# Editing a minibinder against an OsmC family peroxiredoxin

The starting design is a 79-residue, four-helix minibinder that lies against a mostly helical surface of its target, an OsmC family peroxiredoxin from Chloroflexota. All structures and changes in binding described here come from computation, not measurement.

Target sequence: MLAVWTGDWSTMVRLIGGFMSEKVVLRQKSNFDTELWATDPEDAQAQELKPVEHVFALSPYGMLLASLAGCTAVLLTTYARNHQIGLEEVELRLQFDRDFAKDCEHCEEIGDLKEIIAEEIVFKGNLTPEQRKKLLAISRHCPIHRMVSEGIEVRSRVVDA

Starting binder sequence: GLSRRERLLFFIFVTLLQIELGPEVAEKFAKKLAEIDDDDFTDEKVDKAFEDGFDDVMKDPDLAKKAKEFYKKFVKAFS

Predicted starting complex, target first:
Amino acid sequence: MLAVWTGDWSTMVRLIGGFMSEKVVLRQKSNFDTELWATDPEDAQAQELKPVEHVFALSPYGMLLASLAGCTAVLLTTYARNHQIGLEEVELRLQFDRDFAKDCEHCEEIGDLKEIIAEEIVFKGNLTPEQRKKLLAISRHCPIHRMVSEGIEVRSRVVDA
Amino acid sequence: GLSRRERLLFFIFVTLLQIELGPEVAEKFAKKLAEIDDDDFTDEKVDKAFEDGFDDVMKDPDLAKKAKEFYKKFVKAFS
Repeated sequence: MLAVWTGDWSTMVRLIGGFMSEKVVLRQKSNFDTELWATDPEDAQAQELKPVEHVFALSPYGMLLASLAGCTAVLLTTYARNHQIGLEEVELRLQFDRDFAKDCEHCEEIGDLKEIIAEEIVFKGNLTPEQRKKLLAISRHCPIHRMVSEGIEVRSRVVDA
Repeated sequence: GLSRRERLLFFIFVTLLQIELGPEVAEKFAKKLAEIDDDDFTDEKVDKAFEDGFDDVMKDPDLAKKAKEFYKKFVKAFS
């Protein structure tokens, strides 16, 4: 994306600051057949999902999202099979996003915006509301989900040369 | 043992591997995950299941060869 100067720095930052990475969609059937789809990583306004035949076609951020999706999918598909839950396919839609304050009139600093990974899960099949709730709870056991959510501690100190 | 970062990279690697190589690899993980009792479903048991599933992938000569080829690409992409 070429930088476009409009004479208003705050407007320019808002126009370009929303794009984080491609959106990734993973679909896994009960037999573990898996399809991967993504938007164009270089087009912030791309809506079209295109098939991804090899994971290395994704950006590094897209690969992270795909790994989270795949980890969640295999965990859910396996759990459903082992507990006779009628899950025919799980679809995971993932993207980096920002958590805006309720009143954007007070969003004066970039520090007021938190980066998140938005994960939308679609269960296709014959599932009760309780089964859907249980599968959601199980999804949090994915190691990638856990480790990304927990972060890594940074410890800093000043030293003499 | 492995640091948190190294463990995260491992889980990213094995998960991308199962996406790339398909259901036969996914079934190796599923077999180990299915051994976890519902009343003892913990983070540690899930982590172990992925580790043990990957060990089973590497015990299969054909899958191990594909996993080693994938590993070379993975290192290049994340280097």

The binder's first helix lays Leu8, Phe11, Ile12, Leu16 and Ile19 along a largely nonpolar track running from target Met147 and Ile144 past Ser67 to Val55. Helix 2 covers target Phe32 and Thr78, and the following loop reaches target Tyr79. Helix 3 sets Phe50 against target Cys71, Val74 and Pro143, while its Asp43 and Asp47 pair with target Arg146. Helix 4 rests mainly on target Phe56 and Met63.

Each design edits the current lead, the best binder so far.

## 1. Thr15 to Ser

Changing Thr15 to Ser is predicted to strengthen binding. In helix 1, threonine lies against target Ser67, Gly70 and Cys71. Serine stays against Ser67 and Cys71 and hydrogen bonds to their backbone. Removing a methyl group may ease the fit where the helices come close. This design becomes the current lead.

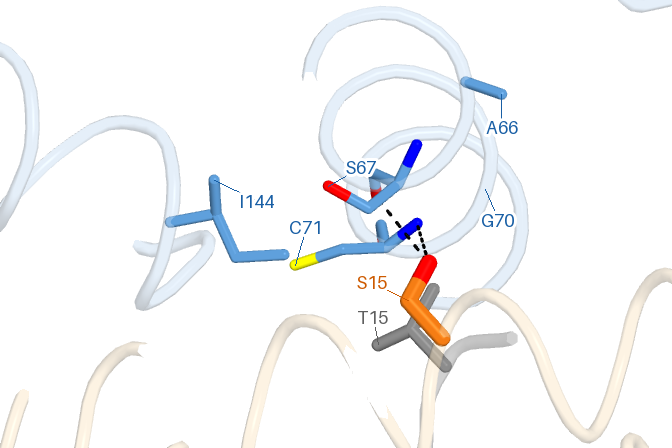
Thr15 to Ser, with the old side chain in gray, the new one in orange, and target residues including Ser67, Gly70 and Cys71 in blue. Each close-up shows one of several predicted models, with close polar atoms joined by dashes; only those that persist from model to model count as bonds in the text.

## 2. Phe70 to Val

With Phe70 to Val, predicted affinity is about the same. The helix 4 ring touches target Val55 and Phe56, whereas valine reaches only Phe56. Binder Ser15 also loses its hydrogen bonds, suggesting that neither they nor the ring are essential. The edit is not kept.

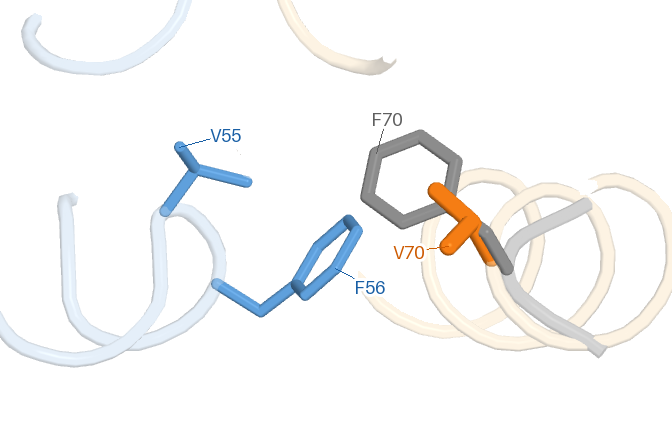
Phe70 to Val beside target Val55 and Phe56.

## 3. Glu6 to Gln

Glu6 to Gln scores roughly level with the current lead. Neither side chain at this helix 1 position makes lasting contact with the target, which probably explains why the charge matters little. The hydrogen bonds of binder Ser15 again vanish without evident cost. The current lead stays.

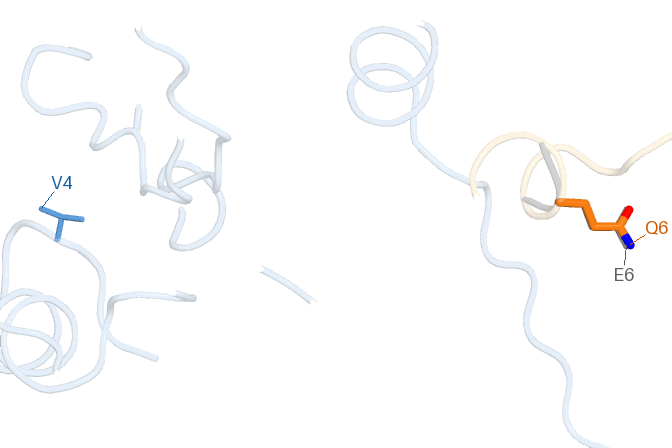
Glu6 to Gln, shown with target Val4.

## 4. Ala26 to Phe, Phe70 to Val, Tyr71 to Phe

Together, Ala26 to Phe, Phe70 to Val and Tyr71 to Phe score above the current lead. In helix 2, alanine touches only target Phe32, while phenylalanine extends to target Thr34 and Val74 as well. Binder Val70 keeps contact with target Phe56, and position 71 has no stable target contact before or after.

The added nonpolar coverage at 26 is a plausible source of the gain, though that edit is not tested alone. All three are carried forward.

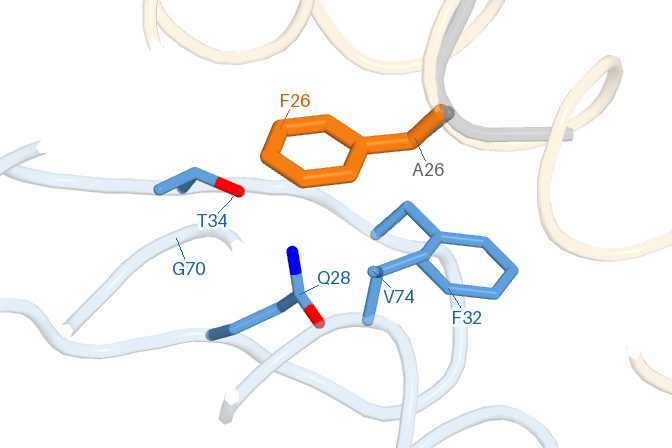
Ala26 to Phe among target Phe32, Thr34 and Val74.

## 5. Glu20 to Ser, Phe26 to His, Asp43 to Glu

Combining Glu20 to Ser, Phe26 to His and Asp43 to Glu lowers predicted affinity. Serine loses the glutamate's hydrogen bonds to target His54 and the Val55 backbone. Histidine bonds to target Gln28 but gives up target Thr34. The longer acid at 43 keeps the salt bridge to target Arg146, yet loses the hydrogen bond to target His141 and approaches the like-charged target Glu150. Any of these could contribute, and none of the edits is kept.

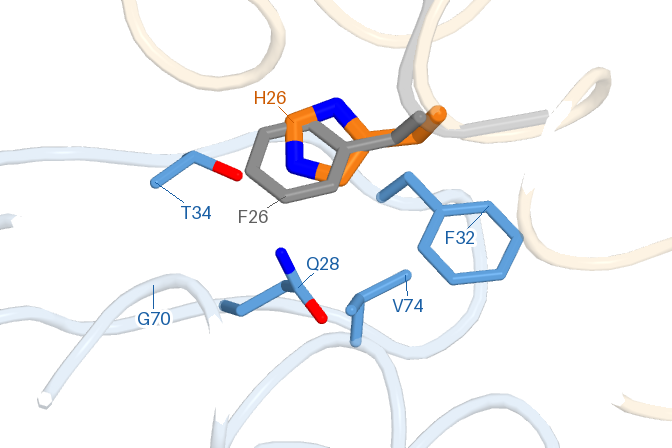
Phe26 to His with target Gln28, Phe32, Thr34 and Val74.

## 6. Ile19 to Glu, Asp38 to Ile, Val46 to Gln

The edits Ile19 to Glu, Asp38 to Ile and Val46 to Gln are predicted to weaken binding greatly. The binder cannot be placed reliably, so only the old contacts offer clues. Ile19 sits among target Leu26, Val55, Ala66 and Gly70, where burying a charge should be costly. Isoleucine cannot reproduce Asp38's hydrogen bond to target Tyr79, and glutamine adds polarity where Val46 meets target Leu75 and Pro143. The design is dropped.

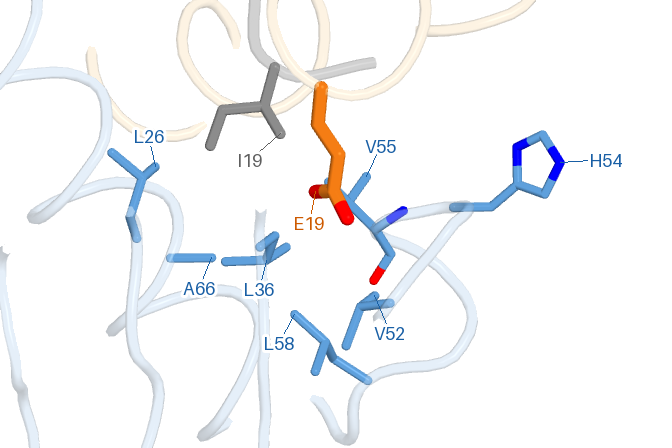
Ile19 to Glu, laid onto the earlier design's pose, near target Leu26, Leu36, Val55 and Ala66.

## 7. Ala30 to Trp

On its own, Ala30 to Trp scores far below the current lead. Both side chains touch target Phe32 and Thr78, but with tryptophan, binder Pro23 and Glu27 lose their hold on that phenylalanine. The bulky ring seems to wedge helix 2 away from a surface that alanine lets it approach. Alanine stays.

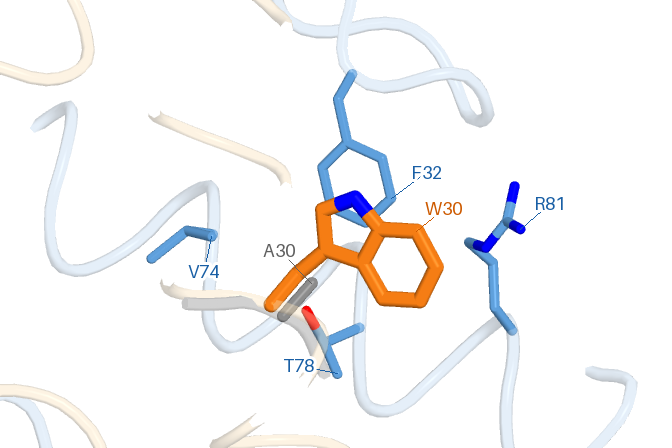
Ala30 to Trp beside target Phe32, Val74, Thr78 and Arg81.

## 8. Ala77 to His

Ala77 to His leaves predicted binding essentially unchanged. Histidine keeps the helix 4 contact with target Met63 and adds target Phe56, while binder Glu20 stops packing against target Val55. There appears to be room for a larger residue here, but no net reward. The edit is not adopted.

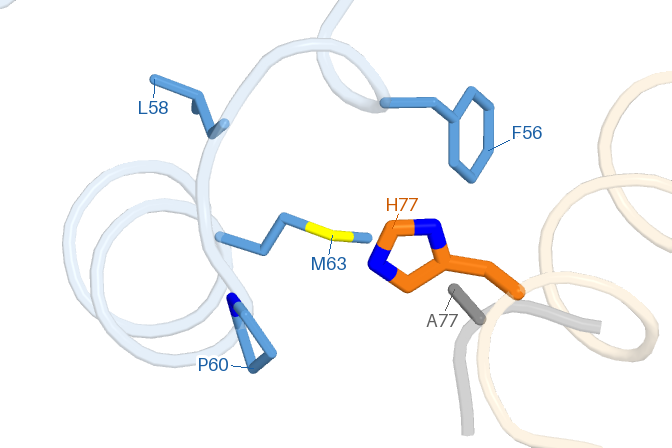
Ala77 to His near target Phe56, Pro60 and Met63.

## 9. Ile12 to Val, Glu27 to Arg, Val46 to Leu, Lys73 to Val

With Ile12 to Val, Glu27 to Arg, Val46 to Leu and Lys73 to Val, predicted affinity is lower. The shorter residue at 12 retains target Ser67 but no longer reaches target Leu64 or Ile144. Arginine trades a salt bridge with target Arg81 for a hydrogen bond to the backbone of target Asn31.

Positions 46 and 73 keep their partners, though binder Ala34 and Asp43 lose hydrogen bonds to target Asn82 and His141, respectively. The cost may be spread over several sites, and the current lead stands.

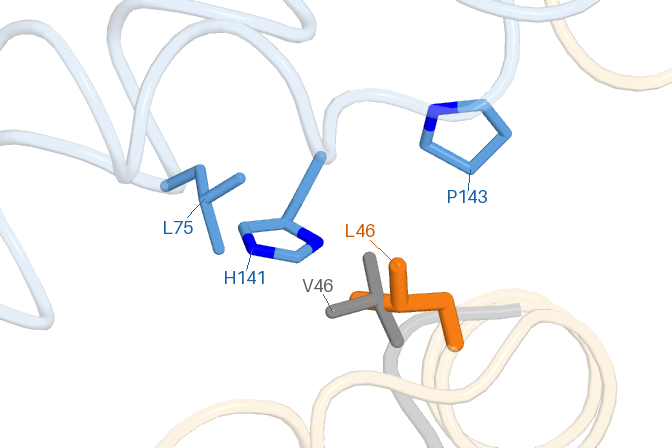
Val46 to Leu with target Leu75, His141 and Pro143.

## 10. Ala34 to Ser

Changing Ala34 to Ser makes no clear difference to predicted affinity. This helix 2 residue hydrogen bonds to target Asn82 through its own backbone, which serine does too. The hydroxyl finds no new target partner, and the edit is left out.

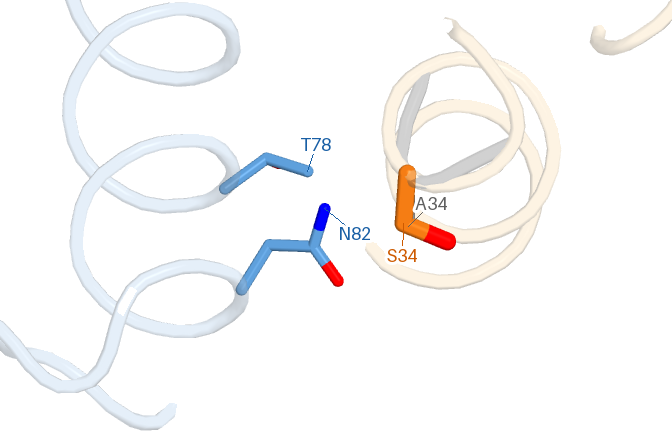
Ala34 to Ser beside target Thr78 and Asn82.

## 11. Ile12 to Met

Ile12 to Met scores about even with the current lead. Methionine holds target Leu64 and Ser67 but lets go of target Ile144, and binder Arg4 loses contact with target Met147. A flexible nonpolar chain that still reaches target Leu64 seems an adequate substitute. Isoleucine is retained.

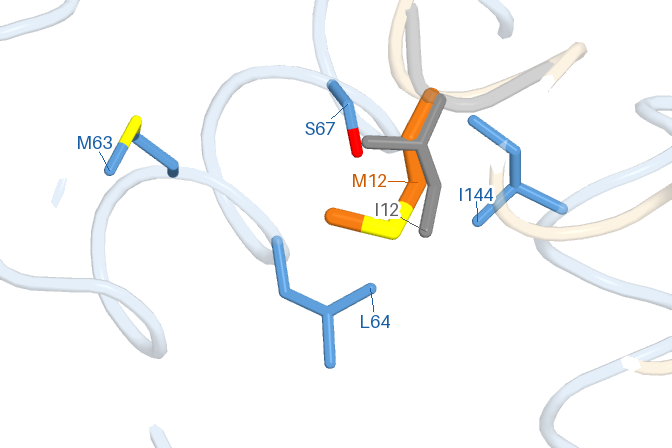
Ile12 to Met among target Met63, Leu64, Ser67 and Ile144.

## 12. Glu20 to Arg, Phe26 to Leu, Ala30 to Gly, Phe50 to Asp

The design with Glu20 to Arg, Phe26 to Leu, Ala30 to Gly and Phe50 to Asp has much lower predicted affinity. No trustworthy bound arrangement emerges, so the new contacts are unknown.

Aspartate would put a charge where Phe50 covers target Cys71, Val74 and Pro143, and arginine reverses the charge beside target His54. Leucine removes the ring next to target Phe32, while glycine may destabilize helix 2. These effects cannot be separated, and all four edits are discarded.

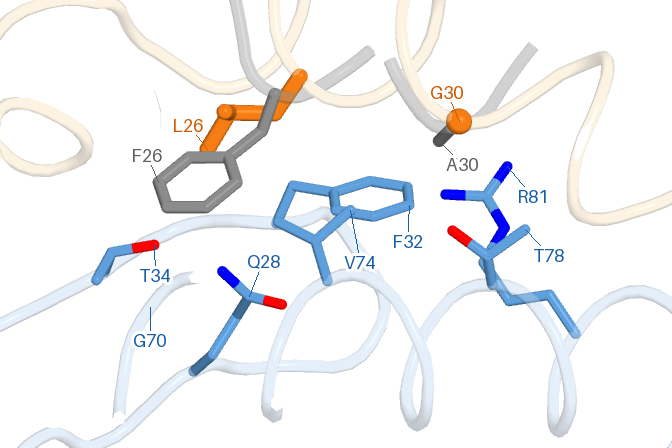
Phe26 to Leu and Ala30 to Gly with target Phe32, Thr34, Val74 and Thr78.

## 13. Arg7 to Phe, Leu8 to Val, Phe50 to Asn

Arg7 to Phe, Leu8 to Val and Phe50 to Asn together are predicted to weaken binding sharply. Phenylalanine at 7 removes a positive charge near target Arg146 and touches target Met147, which looks helpful. However, valine loses leucine's contact with target Ile144, and asparagine leaves target Cys71 and Val74, only grazing Pro143. The lost nonpolar packing probably outweighs any benefit. The current lead is unchanged.

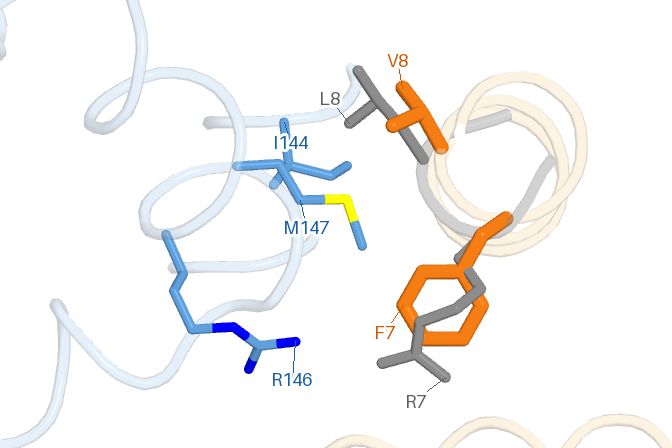
Leu8 to Val and Arg7 to Phe near target Ile144, Arg146 and Met147.

## 14. Leu33 to Val

After Leu33 to Val, predicted affinity holds about steady. The smaller helix 2 residue keeps target Leu75 and Thr78 but falls short of target Val74, which binder Phe26 and Phe50 may cover well enough. Binder Phe41 exchanges its contact with target Leu75 for a backbone hydrogen bond to target His141. The edit is not carried forward.

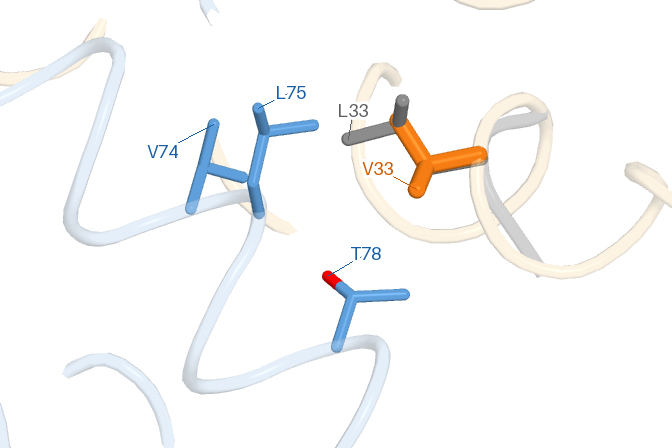
Leu33 to Val beside target Val74, Leu75 and Thr78.

## 15. Leu8 to Lys, Phe26 to Leu, Phe74 to Gln

The combination of Leu8 to Lys, Phe26 to Leu and Phe74 to Gln scores far below the current lead. Lysine abandons target Ile144 and Met147, leucine at 26 retains only target Phe32, and glutamine merely brushes target Phe56, where the ring had rested. Binder Arg4 also loses target Met147 and Glu150. A new hydrogen bond from binder Gln18 to target Gln28 apparently cannot offset thinner packing on three helices. The design is set aside.

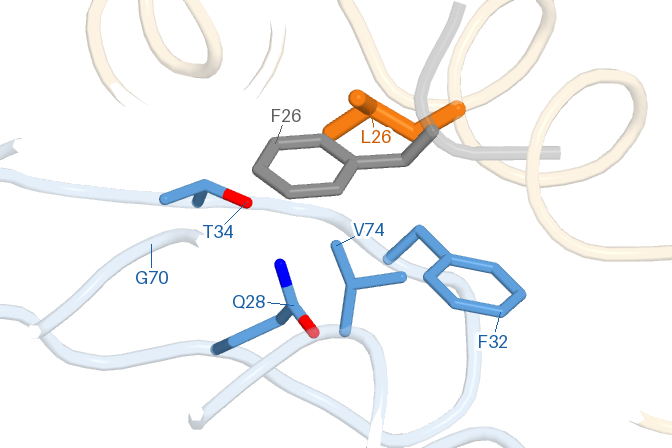
Phe26 to Leu with target Gln28, Phe32, Thr34 and Val74.

## 16. Leu8 to Arg, Glu20 to Leu, Leu33 to Ile, Asp38 to Gln

Making Leu8 to Arg, Glu20 to Leu, Leu33 to Ile and Asp38 to Gln at once is predicted to weaken binding. Arginine gains a salt bridge with target Glu150 but leaves target Ile144. Leucine at 20 still lies against target His54, Val55 and Phe56, without the former hydrogen bonds. Isoleucine keeps the same partners, and position 38 shifts its hydrogen bond from target Tyr79 to His83. The losses at 8 and 20 are plausible causes, and no edit is kept.

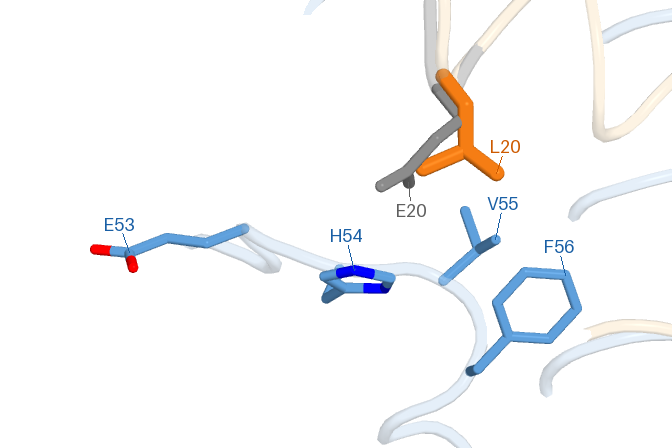
Glu20 to Leu beside target Glu53, His54, Val55 and Phe56.

## 17. Arg4 to Asp, Glu20 to Gln, Glu27 to Lys, Phe41 to Tyr

With Arg4 to Asp, Glu20 to Gln, Glu27 to Lys and Phe41 to Tyr, predicted affinity is higher. Glutamine, which can both donate and accept hydrogen bonds, engages the backbone of target Glu53 and Val55 while releasing His54. Nearby, binder Ile19 gains contact with target Leu36.

The other edits look like losses. Positions 4 and 27 give up salt bridges to target Glu150 and Arg81, respectively, and tyrosine in the loop keeps target Tyr79, Ile138 and His141 but not Leu75. A better fit around 20 may help, though the contacts do not fully explain the gain. All four edits enter the current lead.

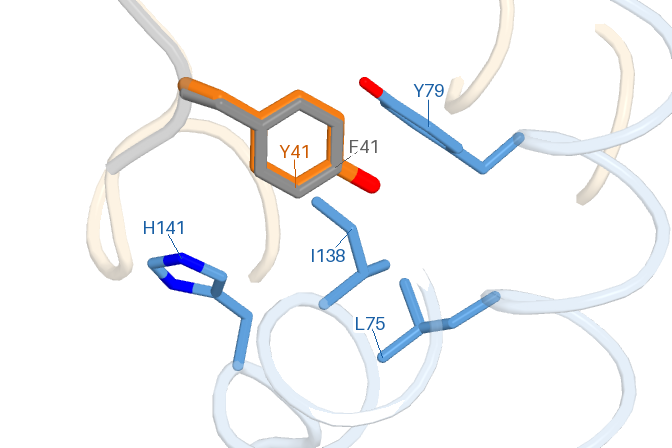
Phe41 to Tyr among target Leu75, Tyr79, Ile138 and His141.

## 18. Asp43 to Thr

Asp43 to Thr scores below the current lead. Threonine preserves the helix 3 hydrogen bond to target His141 and still touches target Arg146, but cannot form a salt bridge with it. Since no other contact changes, the missing charge is the likely cause. Aspartate stays.

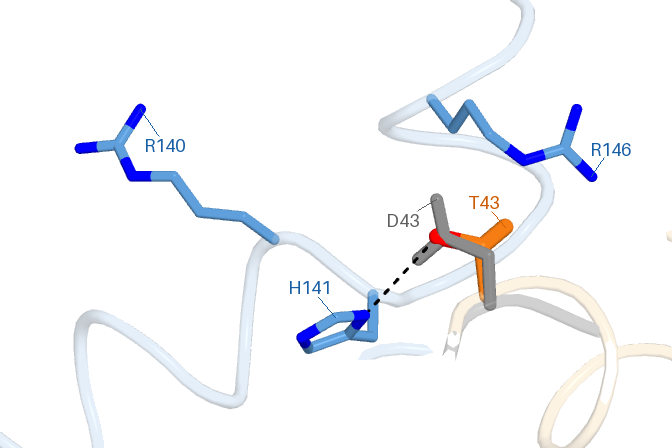
Asp43 to Thr near target Arg140, His141 and Arg146.

## The best design and what the target favors

Design 17 is the best overall, with predicted affinity far above that of the start. It carries Thr15 to Ser from design 1; Ala26 to Phe, Phe70 to Val and Tyr71 to Phe from design 4; and its own Arg4 to Asp, Glu20 to Gln, Glu27 to Lys and Phe41 to Tyr.

Final binder sequence: GLSDRERLLFFIFVSLLQIQLGPEVFKKFAKKLAEIDDDDYTDEKVDKAFEDGFDDVMKDPDLAKKAKEVFKKFVKAFS

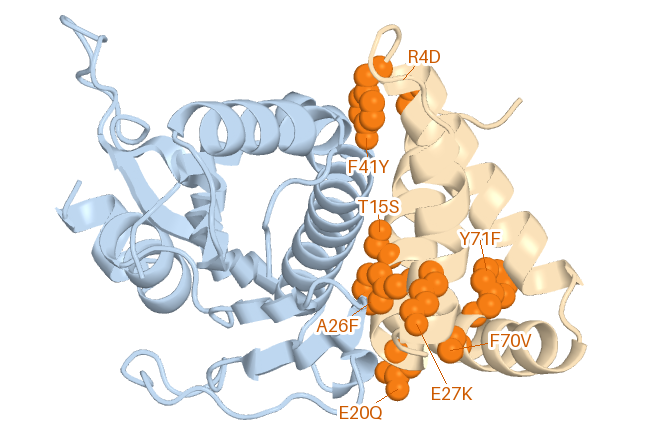
The final complex, with the target in pale blue, the binder in pale orange and side chains that differ from the start as orange spheres.

The predictions favor broad nonpolar coverage. Binder Leu8, Phe11, Ile12, Leu16 and Ile19 line the track from target Met147 to Val55. Aromatic rings suit binder position 26 against target Phe32 and Val74, position 50 against target Cys71 and Pro143, and position 74 against target Phe56. Most of this evidence comes from combined edits, and for Phe11 and Leu16 from contacts alone.

Where the chains come close, the predictions prefer small binder residues: serine at 15 and alanine at 30. They also favor aspartate at 43 beside target Arg146 and, less certainly, a side chain at 20 that can hydrogen bond to the backbone of target Val55. Binder positions 6, 12, 33, 34, 70 and 77 tolerate the single edits tried.

The changes to avoid, on these predictions, are bulk at 30, loss of the charge at 43, and combinations that put polar or charged side chains at the binder's nonpolar positions 8, 19, 46, 50 or 74.